Side-chain swaps in an antibody Fv against Rmet_0111

The target is the UPF0225 protein Rmet_0111 from Cupriavidus metallidurans.

Target sequence: MTNKGRAGTGPAPCPCGNGAYDTCCGRFHRGEASPPTAEALMRSRYSAYVLGDVSWLRQTWHASTCPPDLSADPGTNWLGLTVKSHAQQDATHATVEFVARYKVGGRAHRLHELSRFVFESREPGEASRWLYVDGDLREPA

Starting Fv, with heavy (HC) and light (LC) chains each numbered sequentially: VH: QVQLVQSGAEVKKPGASVKVSCKASGYFFLPQVDHWVRQAPGQGLEWMGYIQFGRSKAKYNEKFRGKATMTSDTSASTAYMELSSLRSDDTAVYYCARSFYHPLSRIYWGQGTTVTVSS VL: DIVMTQSPSTLSASVGDRVTITCKASQDIDDDLAWYQQKPGKAPKLLISDATNLQSGVPSRFSGSGSGTEFTLTISSLQPDDFATYFCQQGLTLRLTFGQGTKLEIK

Predicted starting complex, target first:
Amino acid sequence: MTNKGRAGTGPAPCPCGNGAYDTCCGRFHRGEASPPTAEALMRSRYSAYVLGDVSWLRQTWHASTCPPDLSADPGTNWLGLTVKSHAQQDATHATVEFVARYKVGGRAHRLHELSRFVFESREPGEASRWLYVDGDLREPA
Amino acid sequence: QVQLVQSGAEVKKPGASVKVSCKASGYFFLPQVDHWVRQAPGQGLEWMGYIQFGRSKAKYNEKFRGKATMTSDTSASTAYMELSSLRSDDTAVYYCARSFYHPLSRIYWGQGTTVTVSS
Amino acid sequence: DIVMTQSPSTLSASVGDRVTITCKASQDIDDDLAWYQQKPGKAPKLLISDATNLQSGVPSRFSGSGSGTEFTLTISSLQPDDFATYFCQQGLTLRLTFGQGTKLEIK
């Protein structure tokens, strides 16, 4: 039985590592609250990668950088997330540095990124929210 | 499944420029980079540089700095590579290739674009 | 830059032969190595990723081995379709480097 999915099988751990899914990233995915910080958004996007939630990824992606045909790679198994740092440069700009571990073809790898976020309306007439813009990929030190 | 389709063959005169396009279909969750690779007639493969998909920044092999300019258009799922001040020794097949950031051993190649520079 | 050195540069063989091609890296690259086949006028075709992982649709007569700095591509029983150029590529860094190629010719 997979660890993926919604409540209905009891409290599942959140893929992002911060407690139970339903009270962590799940509340954002269900639209019950907005991520209050860029870090919360980044954690919720990692959980969406694990769960294959394309809709959450697209709606939290800045329109200028959002890929037009995003899909899960079925060959990727996510192994965990470590947040290295987060900084808010001003009221509408923030960065989050993280390492996500994953496995492809039986081998473990690391995705190390310094991600950039903005707080703005995704579309005219919508409330402002944190949105992912892009990030700098880092080679292992 | 990722598929890369490049623009058609080009014949150019010395001093001109050429812009090769590489349209990808399919985009995975993992970050991806677009490489450009040159193969002159009868020669091996020569890495020219990469651009991270959705970024304006590129990383160049120093040999091609000032000769090649790499860009991307995220909304069109297309990467571009422009060669300036063409010389006859720029005649080659130019490939785009897409890899994950890691693993780099999973690479999808475009079909190649032949650029011929002749008087 | 990580230098990839292949040997031999040219290999003459007959259908049915077992052949080996060696690729040496200038530094330890673990098993981050790919093998390609390229025929004239065609894009490179990935045969093996991560030193040993045979790609889907690639015949089982192809195999890869090695780790660290020395790697081998083996074709256990050559077929007419296998006469091509083969090269390795390190996958450790985004600054890709390729072996110079091994041309496999019919004897």

All structures and outcomes here come from comparing computed models, and none is measured.

The first candidate carries HC G26T and Y101L, and its predicted affinity holds level with the starting design, our baseline. HC T26 hydrogen bonds to target S71, whereas the glycine's backbone bonds to target D69. HC L101 touches target P140 but gives up the tyrosine's packing and hydrogen bonds along target L137 to E139. Gains and losses may cancel, and the baseline stays.

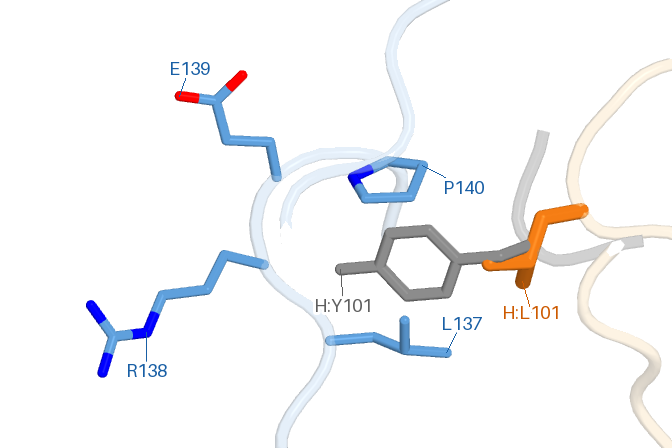
HC Y101L, with the old side chain gray, the new one orange, and target L137 to P140 blue. The close-ups each come from a single predicted structure, whose polar contacts are dashed; the text follows the consensus of the predictions, so the two can differ.

Calculations indicate that HC F28T, F29L and Q52I together disfavor complex formation. HC F29 sits in a largely hydrophobic patch around target Y49, L57 and L70. Leucine stays there and adds backbone hydrogen bonds, but no longer reaches target G52 or V54. HC T28 gains a hydrogen bond to target D73, while HC I52 loses the one to target G135. No single swap can be blamed.

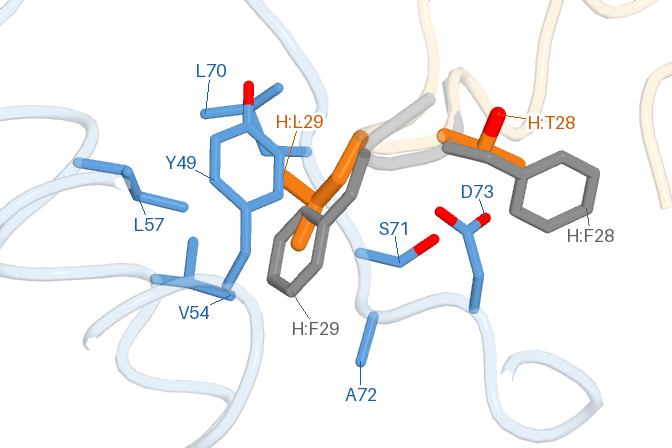
HC F29L and F28T with target Y49, V54, L57 and L70 to D73.

Against the baseline, HC F29L with Y101F and P103D likely ties on binding. The leucine makes the same trade as before, so it is tolerable in some combinations. HC F101 keeps the ring's packing without the hydrogen bonds, and HC D103 touches target H109 but not V104. A new salt bridge from HC K59 to target E139 may offset the losses.

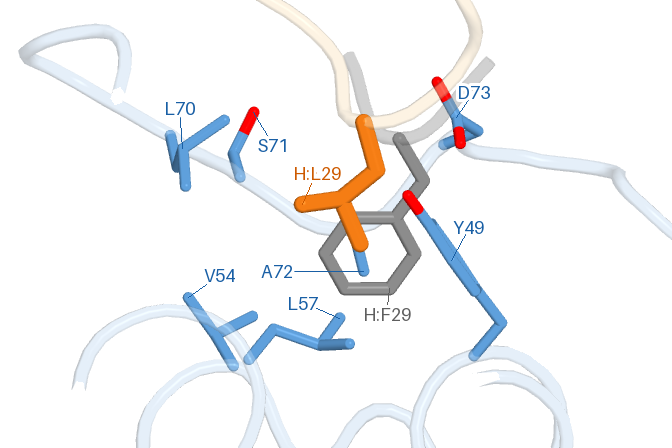
HC F29L among target Y49, V54, L57 and L70.

Next modeled are HC Y27V and Q52H, which appear to leave binding unaffected. HC V27 loses target L70 but still rests against target P67 and pairs with the backbone of target D69 and S71. Backbone pairing needs no aromatic ring, which may explain the tolerance. HC H52 only grazes target L137.

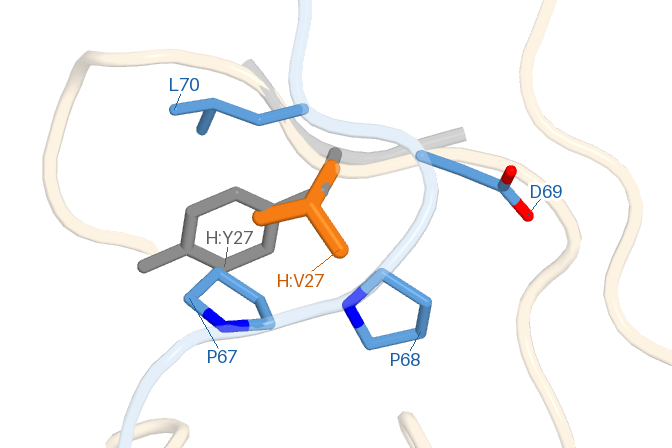
HC Y27V beside target P67 to L70.

Following HC Q52L and F100P, predicted affinity rises above the baseline. HC L52, in CDR-H2, gives up glutamine's hydrogen bond to target G135 but stays against target L137, plausibly a better partner for a nonpolar side chain. HC F100 only brushes target D73, and proline makes no lasting contact, though it could stiffen CDR-H3. HC Y50 also gains a hydrogen bond to target E139. The contributions can't be separated, and both swaps enter the baseline.

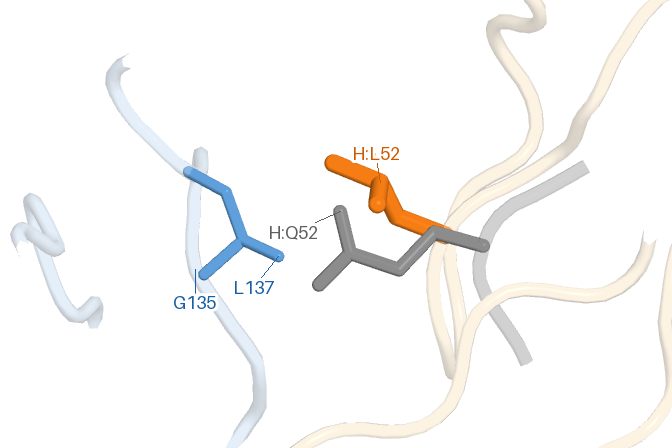
HC Q52L with target G135 and L137.

HC L30F, by the calculations, strongly disfavors complex formation. The leucine nestles against target W78 and Y102, while with phenylalanine the Fv cannot be placed reliably. Aromatic neighbors don't guarantee room for another ring, and this space is probably too tight.

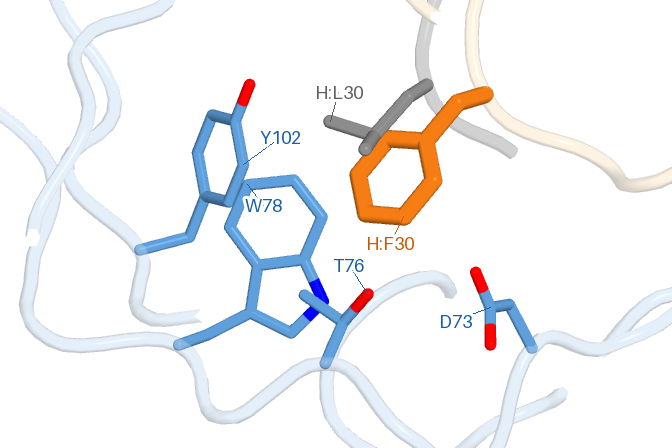
HC L30F with target D73, T76, W78 and Y102.

Against the baseline, HC F28I with F29Y likely loses on binding by a wide margin. HC F28 lies on target S71 and D73, and HC F29 fills the hydrophobic patch. The new model is too uncertain to read contacts from. Burying tyrosine's hydroxyl could be costly, but the neighboring swap may contribute too.

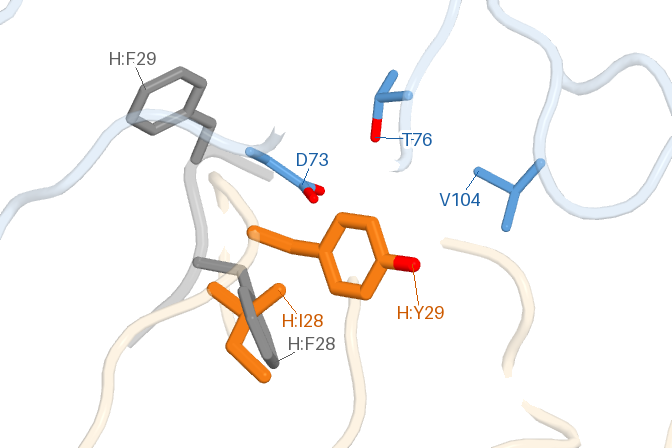
HC F29Y and F28I near target D73, T76 and V104, with the old binder overlaid on the new pose.

This candidate models HC F29M and H102Y, which appear to impair binding. Like leucine, HC M29 misses target G52 and V54. HC Y102 preserves histidine's backbone hydrogen bond to target Y102 and its packing with target H109. Thinner coverage of the patch is a possible cause, as is a lost bond between HC Y50 and target E139.

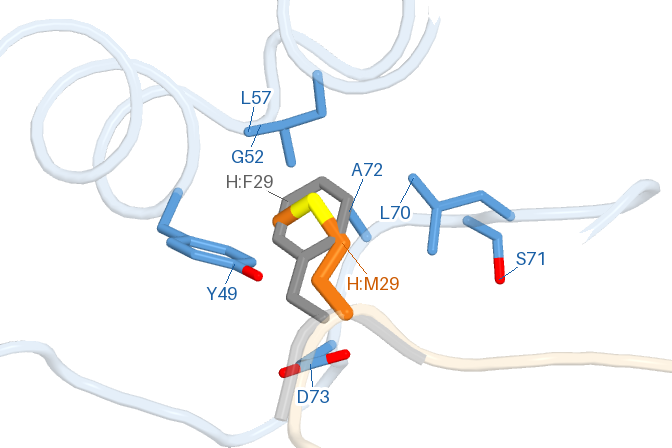
HC F29M with target Y49, G52, L57 and L70 to D73.

With HC R55N and LC L94Y, predicted affinity falls below the baseline. Both arginine and asparagine only skim the region around target G135 in these models. LC Y94 keeps leucine's contact with target E139 and adds P140. Although HC Y27 slips off target L70, the contacts don't clearly explain the decline.

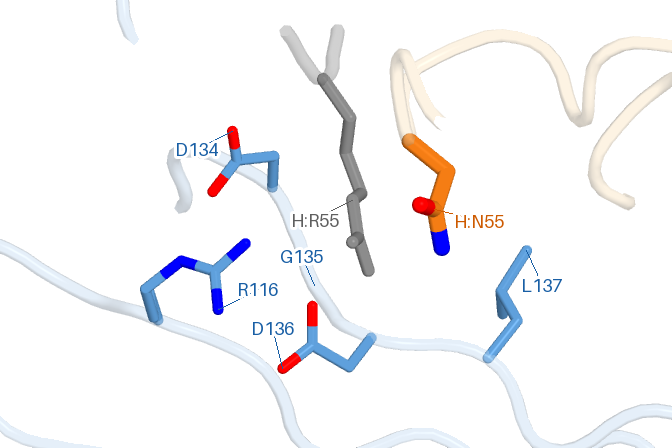
HC R55N with target R116 and D134 to L137.

The calculations say HC S105Q and LC T52S favor complex formation, so both join the baseline. Neither position holds a persistent contact with the target before or after. An effect on the shape of CDR-H3 or CDR-L2 is conceivable, but the contacts offer no explanation.

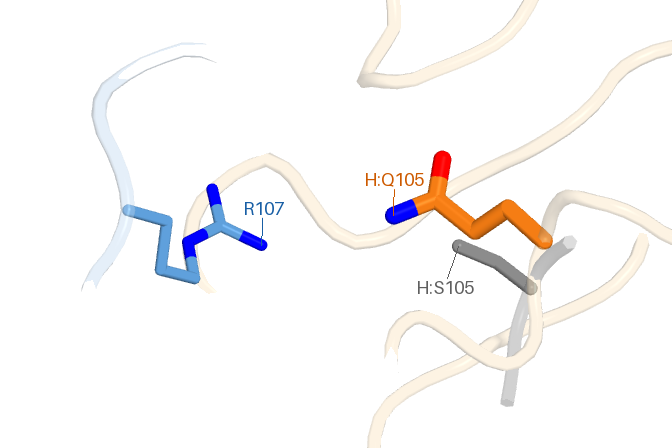
HC S105Q with target R107.

Compared with this baseline, HC P31L likely loses heavily on binding. The proline lies against target L111 and L137, and leucine yields no trustworthy docking arrangement. Since leucine is also hydrophobic, proline's compact shape or its restraint on the CDR-H1 backbone is probably what counts.

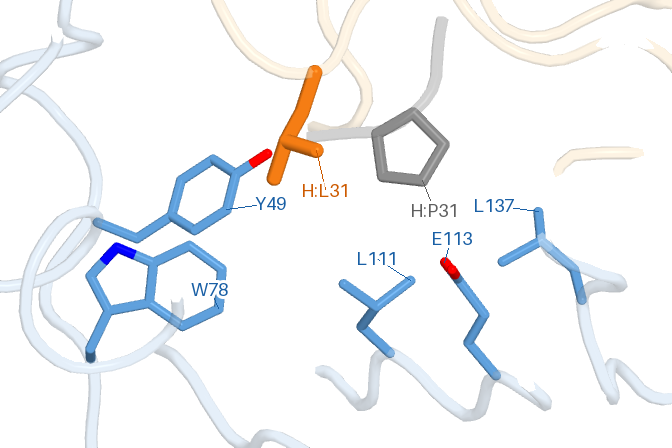
HC P31L with target Y49, W78, L111, E113 and L137.

Modeled together, HC G26V and P31N appear to impair binding severely. In the baseline, HC G26 bonds through its backbone to target D69 and HC P31 meets the target leucines, but the candidate's placement is unresolved. Another poor result without proline fits the idea that its ring matters, although valine could also strain a backbone suited to glycine.

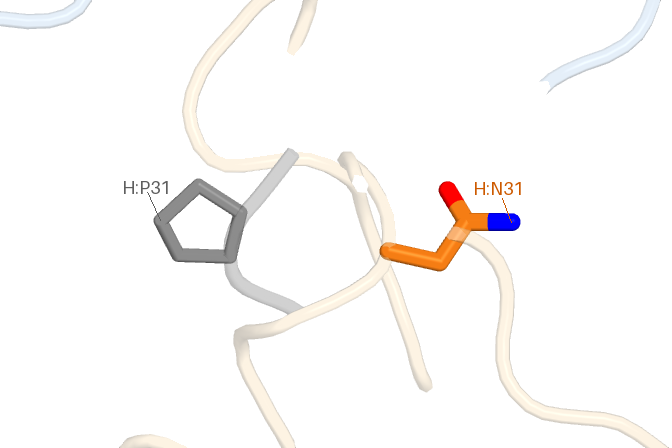
HC P31N, with the old binder overlaid on the new pose and no target residues drawn.

After HC L52I, H102N and I107L, predicted affinity edges slightly above the baseline. HC I52 still contacts target L137, and HC position 107 remains off the interface. HC N102 keeps histidine's contacts, touches target P140, and adds hydrogen bonds to target H109 and the backbone of R110. An amide both donates and accepts, which may suit this polar spot. LC D50 also gains a salt bridge to target R107. No swap is isolated, and all three carry forward.

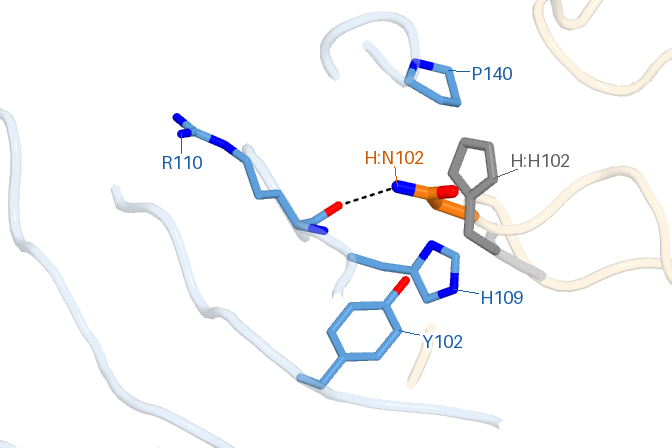
HC H102N with target Y102, H109, R110 and P140.

HC Y101F on its own is calculated to favor complex formation slightly, and it joins the baseline. Phenylalanine keeps the packing along target L137 to P140 while dropping the hydrogen bonds to the backbone of target R138 and E139. Those bonds may not repay the cost of stripping water from the hydroxyl.

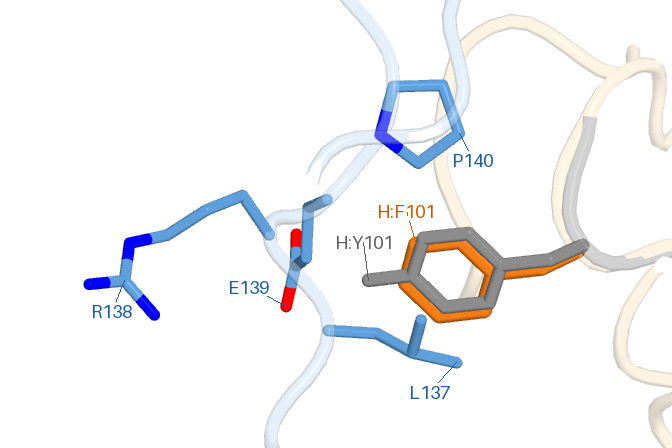
HC Y101F along target L137 to P140.

Against the baseline, HC R55L likely loses badly on binding. In this baseline the arginine forms a salt bridge with target E113 and a hydrogen bond to the backbone of target G135. A leucine side chain can supply neither, and no dependable complex emerges. Together with the asparagine candidate, this suggests that reach and charge matter, even though the arginine's contacts vary between models.

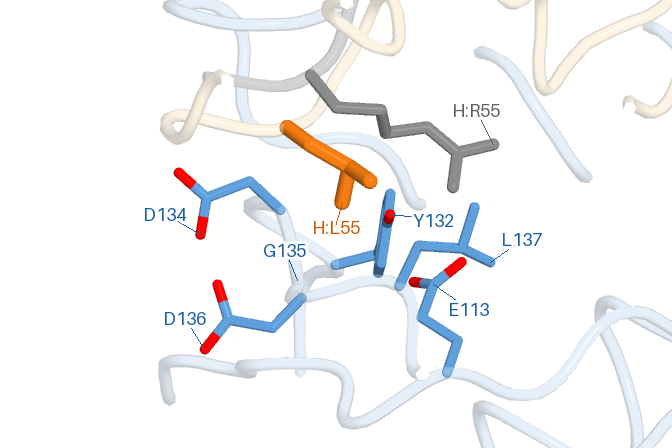
HC R55L with target E113, Y132 and D134 to L137, the old binder overlaid on the new pose.

Here the model has HC N102D and L104P, which appear to impair binding. HC D102 retains target H109 and P140 but loses the hydrogen bonds to target Y102 and R110, perhaps partly because aspartate lacks the amide's donor. HC P104 gives up leucine's faint touch on target P140 and could also bend the loop, so either swap may be responsible.

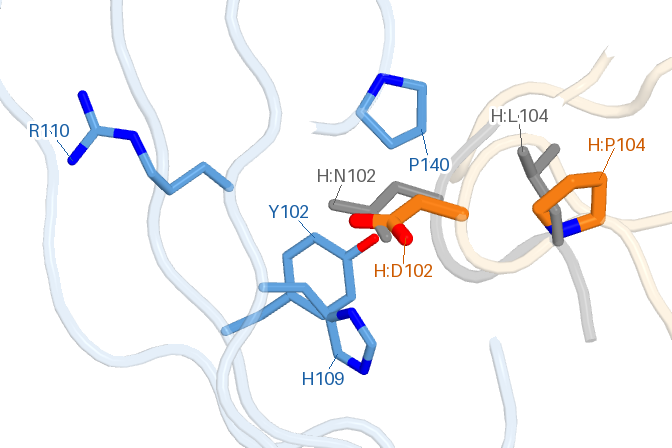
HC N102D and L104P with target Y102, H109, R110 and P140.

When HC P31L is tried on the current baseline, predicted affinity drops sharply. The proline's fit against target L111 and L137 again gives way to an unreliable model, so the swaps adopted in between don't appear to relax this requirement.

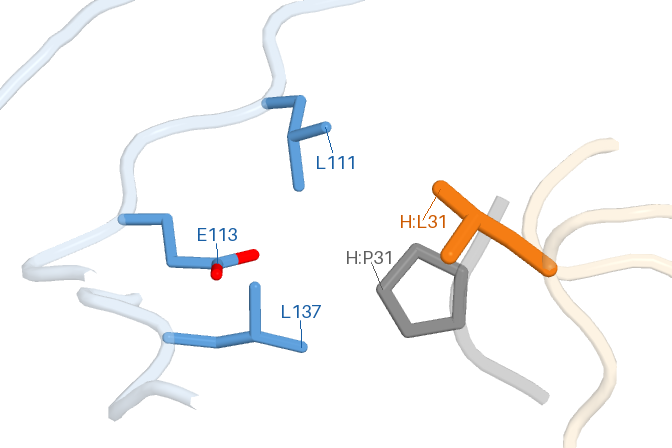
HC P31L with target L111, E113 and L137.

The best design overall carries HC Q52I, F100P, Y101F, H102N, S105Q and I107L, plus LC T52S. Its predicted binding ranks far above the start, and its interface is modeled with confidence.

Final sequence: VH: QVQLVQSGAEVKKPGASVKVSCKASGYFFLPQVDHWVRQAPGQGLEWMGYIIFGRSKAKYNEKFRGKATMTSDTSASTAYMELSSLRSDDTAVYYCARSPFNPLQRLYWGQGTTVTVSS VL: DIVMTQSPSTLSASVGDRVTITCKASQDIDDDLAWYQQKPGKAPKLLISDASNLQSGVPSRFSGSGSGTEFTLTISSLQPDDFATYFCQQGLTLRLTFGQGTKLEIK

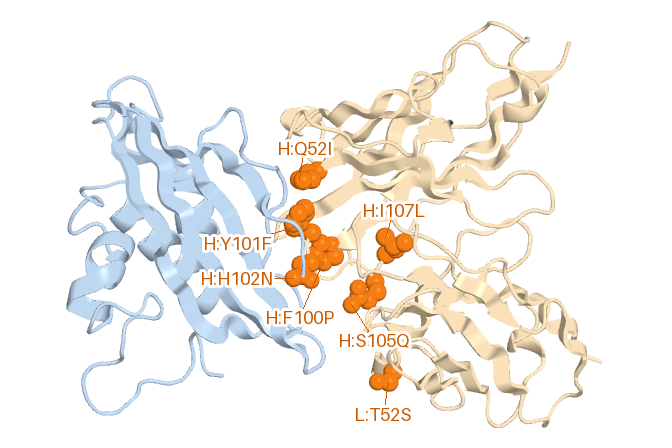
The whole final complex, with the target pale blue, the binder pale orange and side chains that differ from the start as orange spheres.

For this target, the predictions favor a closely fitted hydrophobic CDR-H1: HC F29 in the patch around target Y49, V54 and L57, HC L30 against target W78 and Y102, and HC P31 against target L111 and L137. Avoid phenylalanine at HC 30 and any loss of that proline. Leucine at HC 29 can be tolerated, but no candidate replacing that phenylalanine comes out ahead.

In CDR-H2, the models prefer an aliphatic residue at HC 52 beside target L137, and arginine over leucine or asparagine at HC 55 near target E113. In CDR-H3, they favor a ring without a hydroxyl at HC 101 and a neutral amide at HC 102, while disfavoring aspartate there combined with proline at HC 104. The final model also surrounds target R107 with LC D30, D31, D32 and D50, an acidic cluster that looks worth keeping, though no candidate tests it.